Mutating an antibody against a KTSC domain-containing protein

A histidine near the end of the target chain, followed only by an arginine and a valine, stood out in a site rich in hydrophobic side chains. The target was a KTSC domain-containing protein, possibly just one domain of it, and the binder was an antibody Fv. Every structure and binding outcome here was computed by a model, and none was measured in an experiment.

Target sequence: MNLKPVSSSRMNAVGWENNTMFIKFKDGSVYAYMNVSESHYIDFINSPSLGSALARFDKIHPYHRV

Starting heavy and light chains: VH: EVQLVESGGGLVQPGGSLRLSCAASGFTLSTYIMHWVRQAPGKGLEWVASIFSSFDLISYADSVKGRFTISADTSKNTAYLQMNSLRAEDTAVYYCARVEFFIDSGGKMTSAMAYWGQGTLVTVSS VL: DIQMTQSPSSLSASVGDRVTITCRASQSIGSYLAWYQQKPGKAPKLLIYSASNLQSGVPSRFSGSRSGTDFTLTISSLQPEDFATYYCQQSNGYRNTYTFGQGTKVEIK

A model of the two together, with the target as the first chain:
Amino acid sequence: MNLKPVSSSRMNAVGWENNTMFIKFKDGSVYAYMNVSESHYIDFINSPSLGSALARFDKIHPYHRV
Amino acid sequence: EVQLVESGGGLVQPGGSLRLSCAASGFTLSTYIMHWVRQAPGKGLEWVASIFSSFDLISYADSVKGRFTISADTSKNTAYLQMNSLRAEDTAVYYCARVEFFIDSGGKMTSAMAYWGQGTLVTVSS
Amino acid sequence: DIQMTQSPSSLSASVGDRVTITCRASQSIGSYLAWYQQKPGKAPKLLIYSASNLQSGVPSRFSGSRSGTDFTLTISSLQPEDFATYYCQQSNGYRNTYTFGQGTKVEIK
């Protein structure tokens, strides 16, 4: 999958494949978010605040540390 | 259809080396967590190593740290287990497995080893 | 490290019997436990994920439950094809480790 570097205080990169969004954090941890459509992923990566977008995703999408 | 085929097992002397392969088809290996799990004759299952190659996330069981190396080649859609300094207790059938993510009845995300190969036998004997 | 202790090590039962296998985690793992079936000479097969959720294609006579750190696999009416060894596994370890129980061999009389 293609990892997109992001500008964020906590996140290094994000990726998406098969309705799953992945976030690599600066501490080296990786989280998977399920049931993320490609359009929701595009909205996430284009958000003016990735921290705020992630807070919303945490409430909507099941997620798990990988 | 998802398939995993292990190969590279055989007979090897103590202190020797062997490389196992897990050829994947029906999915892109680098986008899934892959495991090696072994089973000594007449014994239970033992987790050996994991790789999530898109993120370079690698973990080993304490029993194999420093001796075994897990890797993947995305161009061949294949995971590998390089086994060095082999010991008699490494004698086992070696399985590769792919993790599947699930949403449980409580709405939480979980995972389990949903797809398994048929295994390859490694015998470490004088 | 989290240890998974299965009991019994083996059991014998008749077709139609209710069979119960127990797995205890040495510390809390929430509901992150899977059950696998393995027949002789075959790879393991996933039966149950997240303690109680049946994998697709698994017969409804199989069920799983959790009470704290104690997990139970139940076969409500044992069938001849259920002769196998059953393993529990801590499936979502926080430390990226994946520990199996020792296994329970089910023999049909």

Residues are numbered sequentially along each chain. Each trial made a mutation in the best design so far, called the incumbent.

The first trial was heavy M109G, in CDR-H3. The methionine had rested against target A32, M34, P62, Y63 and the histidine, H64. Versus the incumbent, the variant was predicted to be the stronger binder, and it took over. Glycine only grazed the target, and light N92 lost contact with H64. However, heavy S111 and the backbone of heavy T110 gained hydrogen bonds to H64, and the heavy F55 backbone gained one to target K24. Removing the side chain probably let the loop settle closer.

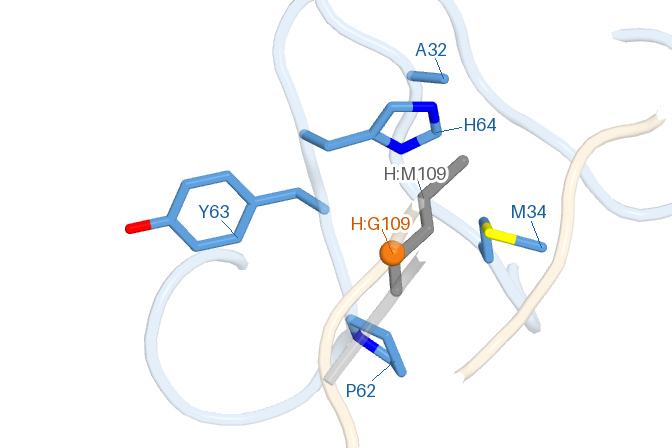
Heavy M109G beside target A32, M34, P62, Y63 and H64, with the old side chain gray, the new one orange and target residues blue. Only one of the repeated predictions is pictured each time, with dashes for its possible hydrogen bonds; some don't hold up in repeat predictions, and the text doesn't count them.

Heavy S54N replaced a CDR-H2 serine that lightly brushed target M1 and L3. This form was modelled as gripping the target less tightly. Asparagine leaned on M1, while heavy F52 lost its contact there, so the larger polar residue may have displaced a better hydrophobic partner.

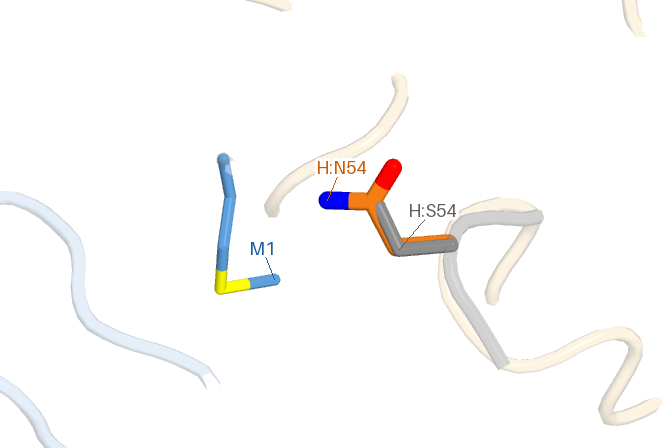
Heavy S54N beside target M1.

Heavy F55I altered a CDR-H2 phenylalanine nestled among target M1, L3, F22, K24 and V30. It produced much weaker predicted binding. The model could not place the antibody confidently, which suggested that a smaller, branched side chain could not replace the broad ring.

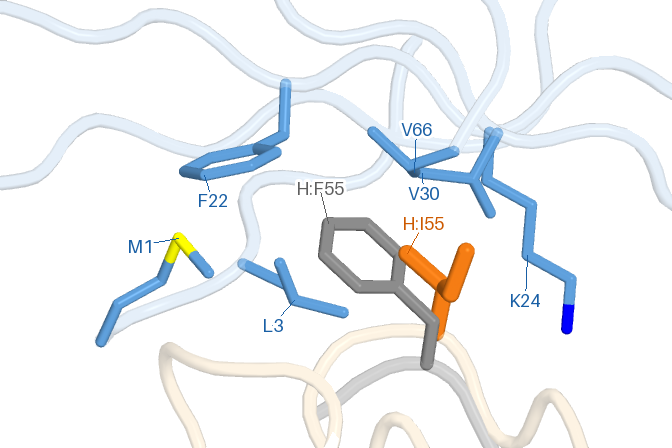
Heavy F55I laid onto the earlier pose, with target M1, L3, F22, K24, V30 and V66.

Heavy G109N put a side chain back where glycine skimmed target M34, P62, Y63 and H64. Set against the incumbent, its predicted binding was far inferior, and no reliable pose emerged. Since glycine had also beaten methionine, this position probably needed minimal bulk or glycine's backbone freedom.

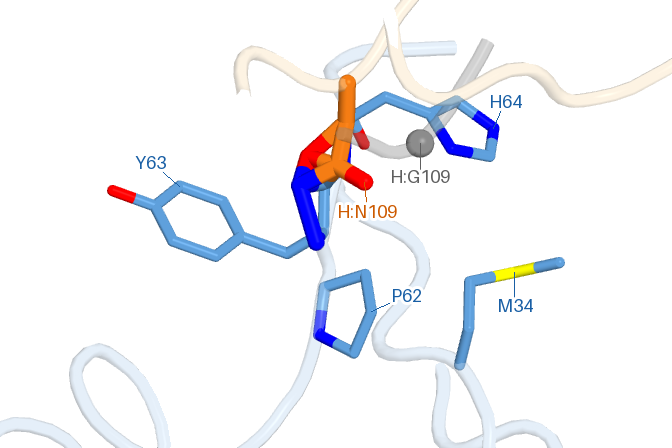
Heavy G109N beside target M34, P62, Y63 and H64.

Heavy K108I changed a CDR-H3 lysine with only glancing contact to target P62. The variant was expected to be a much weaker binder than the incumbent. Isoleucine hardly reached P62 either, but heavy S111 lost its hydrogen bond to target H64, and heavy F101 now lay against that histidine. A side chain branching near the backbone may have reshaped the loop.

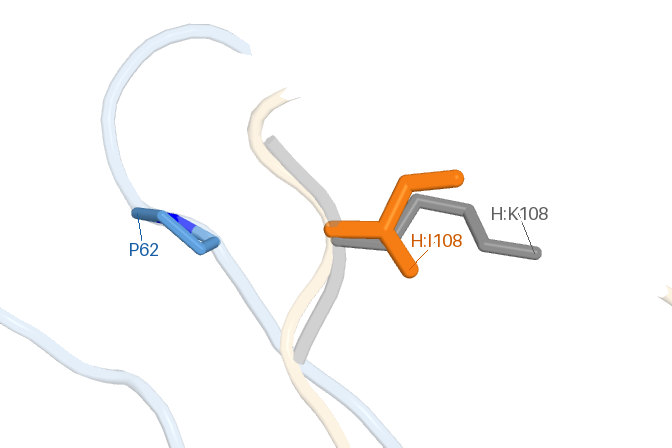
Heavy K108I beside target P62.

Heavy S111P replaced the CDR-H3 serine that hydrogen-bonded to target H64. The proline form was predicted to grip far less tightly, and its placement was uncertain. Proline lacks a hydroxyl and constrains the backbone, and either could have mattered.

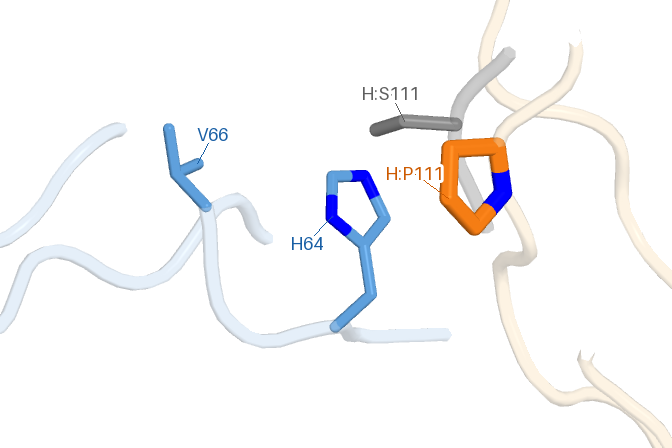
Heavy S111P beside target H64 and V66.

Heavy S111A removed just the hydroxyl from that same partner of target H64. The computed result was much weaker binding. Alanine scarcely met H64, the heavy T110 backbone lost its bond to it too, and heavy F101 came against it. So small a change pointed to the hydroxyl itself as the anchor for this stretch.

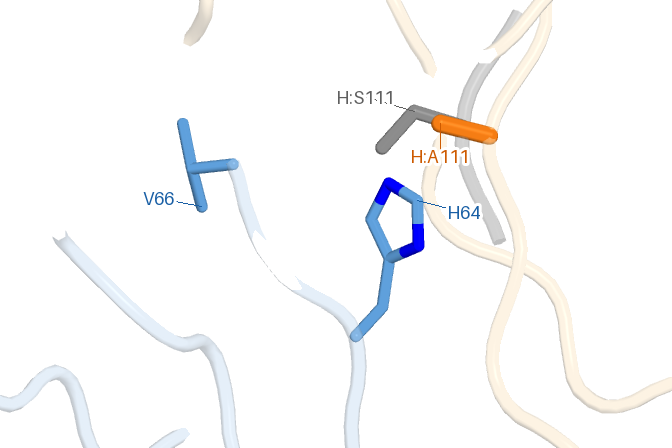
Heavy S111A beside target H64 and V66.

Heavy I103K changed a CDR-H3 isoleucine seated on target M34 and P62. Compared with the incumbent, its modelled binding was far poorer, with no trustworthy pose. A long, charged side chain probably suited this nonpolar patch much less than a compact hydrocarbon did.

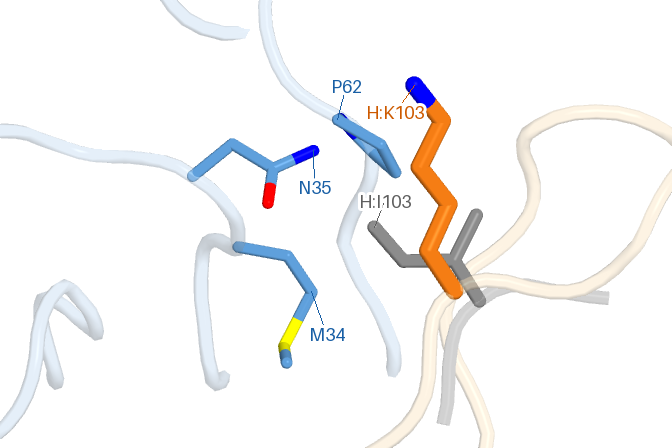
Heavy I103K beside target M34, N35 and P62.

Heavy F55E returned to the ring lying among target M1, L3, F22, K24 and V30. This variant was predicted to be by far the weaker binder, and the model settled on no convincing complex. Glutamate might have paired with K24, but that possibility apparently could not offset losing the ring in mostly hydrophobic surroundings.

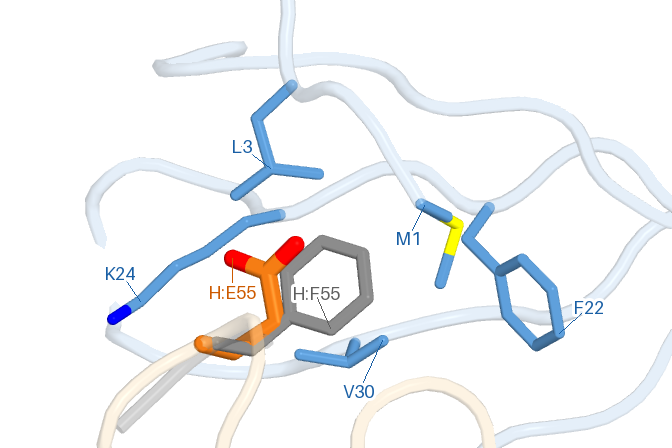
Heavy F55E laid onto the earlier pose, with target M1, L3, F22, K24 and V30.

Heavy F55L offered the same target patch a leucine in place of phenylalanine. The modelled grip was much looser, again without a dependable pose. Alongside isoleucine and glutamate, this implied that hydrophobicity alone was insufficient and that the ring's size or flatness mattered.

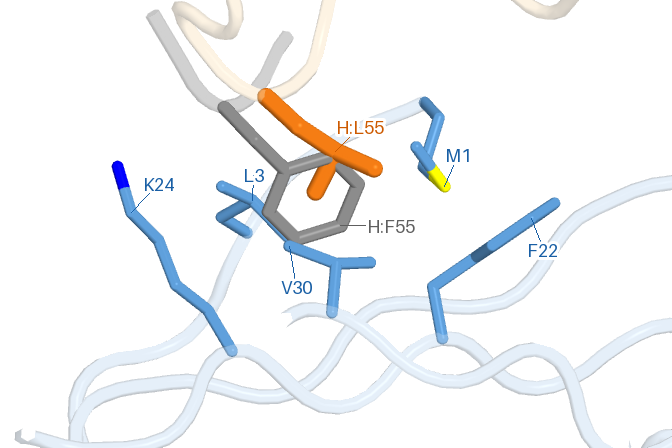
Heavy F55L beside target M1, L3, F22, K24 and V30.

Heavy S111W exchanged the serine bonded to target H64 for a large aromatic residue. It gave much weaker predicted binding and an unresolved placement. Tryptophan may have crowded the site, but the simplest explanation, shared with proline and alanine, was the missing hydroxyl.

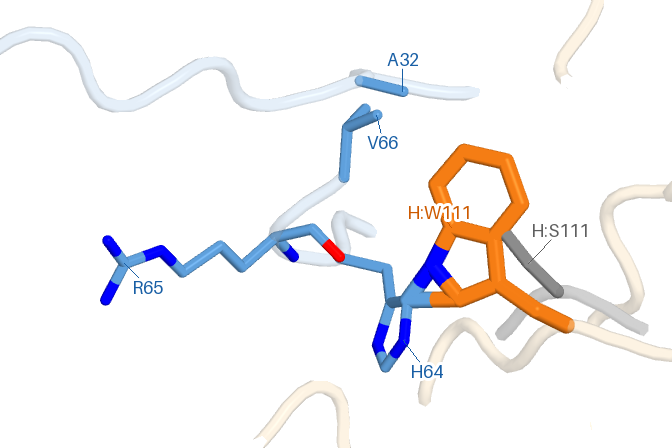
Heavy S111W beside target A32, H64, R65 and V66.

Heavy I103Y put a ring where isoleucine contacted target M34 and P62. Against the incumbent, its computed binding was far inferior, and no pose was credible. Tyrosine and lysine are both longer than isoleucine and end in polar groups, so the spot seemed to favor something compact and nonpolar.

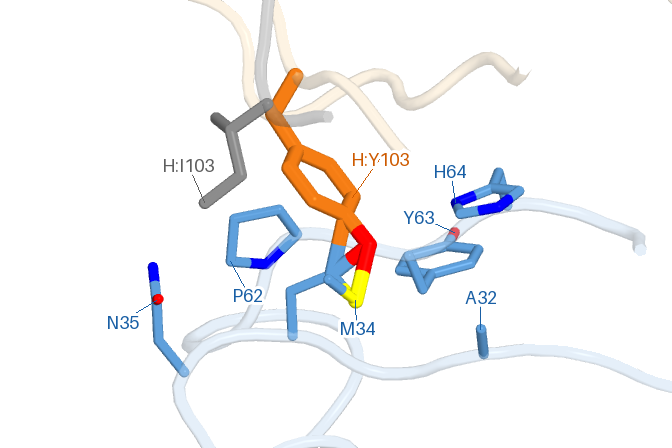
Heavy I103Y beside target A32, M34, N35, P62, Y63 and H64.

Heavy T31S trimmed a methyl group from a CDR-H1 threonine resting on target M1 and E17. The variant was predicted to be the stronger binder and became the incumbent. Serine still lay against M1 and now hydrogen-bonded to its backbone and to E17. Heavy S30 and S54 also bonded to the M1 backbone, with S54 fitting against that residue. Losing the methyl probably gave these hydroxyls room to approach.

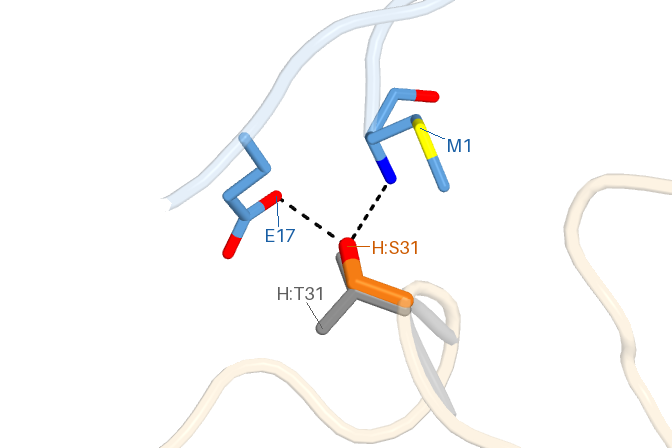
Heavy T31S beside target M1 and E17.

Heavy F101I replaced a CDR-H3 ring that bridged target F22, M34 and V66. This form was expected to hold the target far less tightly. Isoleucine kept F22 and M34 but traded V66 for H64. Heavy S111 lost its bond to H64, and heavy S30 and S54 lost theirs to target M1. The ring may therefore have helped seat the whole interface.

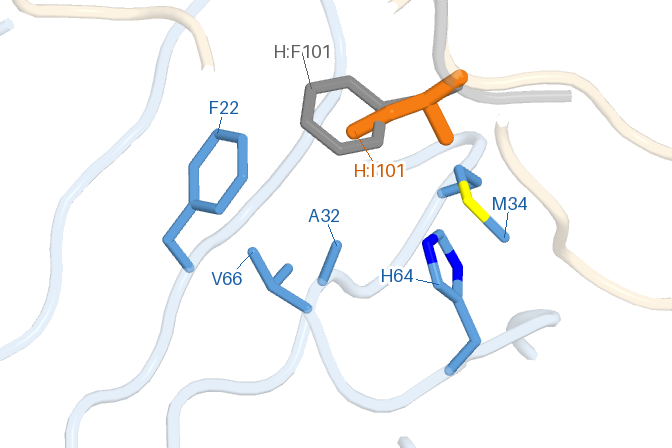
Heavy F101I beside target F22, A32, M34, H64 and V66.

Heavy F102W enlarged a CDR-H3 residue that only brushed target M34. It produced much weaker binding in the model. Tryptophan made no better contact, and although heavy I103 reached target N35, heavy S54 stopped resting on target M1 and heavy S111 lost its bond to H64. The added bulk probably shifted the loop.

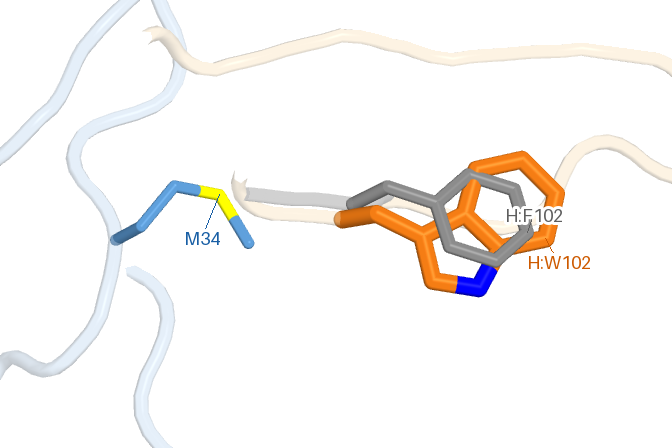
Heavy F102W beside target M34.

Heavy F55I was tried again, now with heavy T31S present and the ring still among target M1, L3, F22, K24 and V30. Set against this incumbent, its predicted binding was again far inferior, with no secure pose. The added hydrogen bonds around M1 apparently could not compensate for the ring.

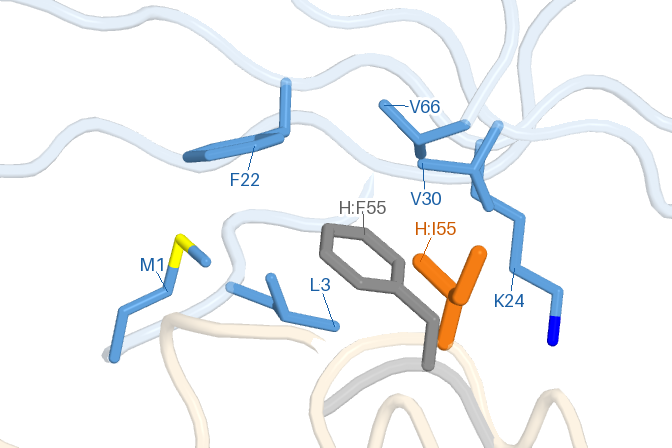
Heavy F55I laid onto the earlier pose, with target M1, L3, F22, K24, V30 and V66.

Light N96R changed a CDR-L3 asparagine that had no consistent contact with the target. The variant was predicted to be the stronger binder and replaced the incumbent. The arginine lay close to target R65, where like charges would ordinarily repel, so the contacts did not explain the gain.

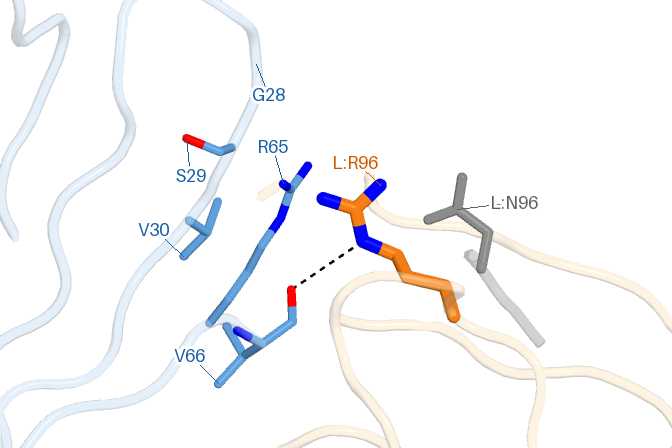
Light N96R with target G28, S29, V30, R65 and V66.

Light R96Y swapped that arginine near target R65 for an uncharged ring. This form was computed to grip less tightly, and arginine stayed. Tyrosine, like the original asparagine, made no lasting target contact. Why arginine outperformed both remained unclear.

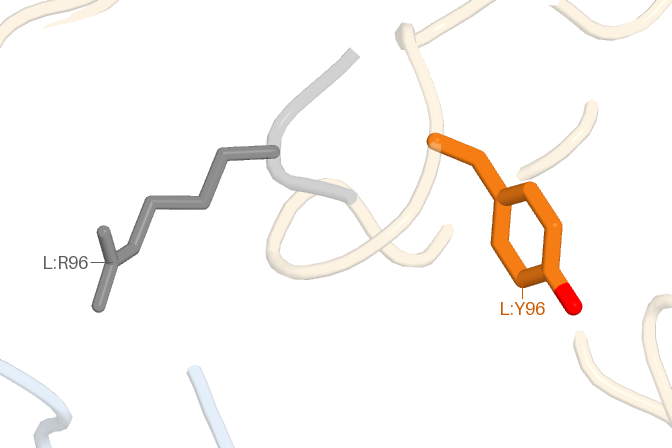
Light R96Y, with the old binder laid onto the new pose and no target residue near enough to draw.

The best design overall was heavy M109G + heavy T31S + light N96R. It was predicted to bind far better than the starting antibody, with a confidently modelled interface.

Final heavy and light chains: VH: EVQLVESGGGLVQPGGSLRLSCAASGFTLSSYIMHWVRQAPGKGLEWVASIFSSFDLISYADSVKGRFTISADTSKNTAYLQMNSLRAEDTAVYYCARVEFFIDSGGKGTSAMAYWGQGTLVTVSS VL: DIQMTQSPSSLSASVGDRVTITCRASQSIGSYLAWYQQKPGKAPKLLIYSASNLQSGVPSRFSGSRSGTDFTLTISSLQPEDFATYYCQQSNGYRRTYTFGQGTKVEIK

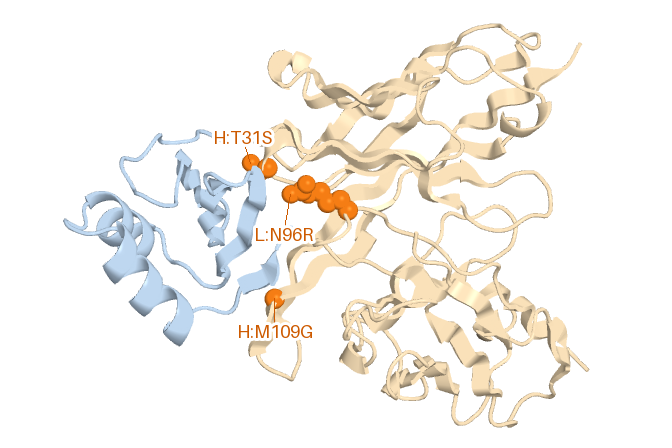
The final complex, with the target pale blue, the antibody pale orange and side chains that differ from the start as orange spheres.

The predictions favored an aromatic core. Heavy F55 covered target M1, L3, F22, K24 and V30, while heavy F101 spanned target F22, M34 and V66, and every replacement tried for either ring fared far worse. Heavy I33, F52 and L57 added hydrophobic contact but were not varied. Target M34 and P62 preferred the compact isoleucine at heavy 103.

Around that core, the predictions favored small residues and hydrogen bonds. Heavy G109 ended up bonded backbone to backbone with target Y63, while heavy S111 and the T110 backbone held target H64. Heavy S30, S31 and S54 engaged the target M1 backbone, with S31 also reaching target E17. Arginine was the best residue tried at light 96, for no evident reason.

The changes to avoid, by these predictions, were removing either core ring, losing the heavy S111 hydroxyl, adding bulk at heavy 54, 102 or 109, and placing long, polar-tipped residues at heavy 103. Isoleucine at heavy 108 also fared badly, a reminder that a CDR-H3 residue with little target contact could still disturb the bond to H64.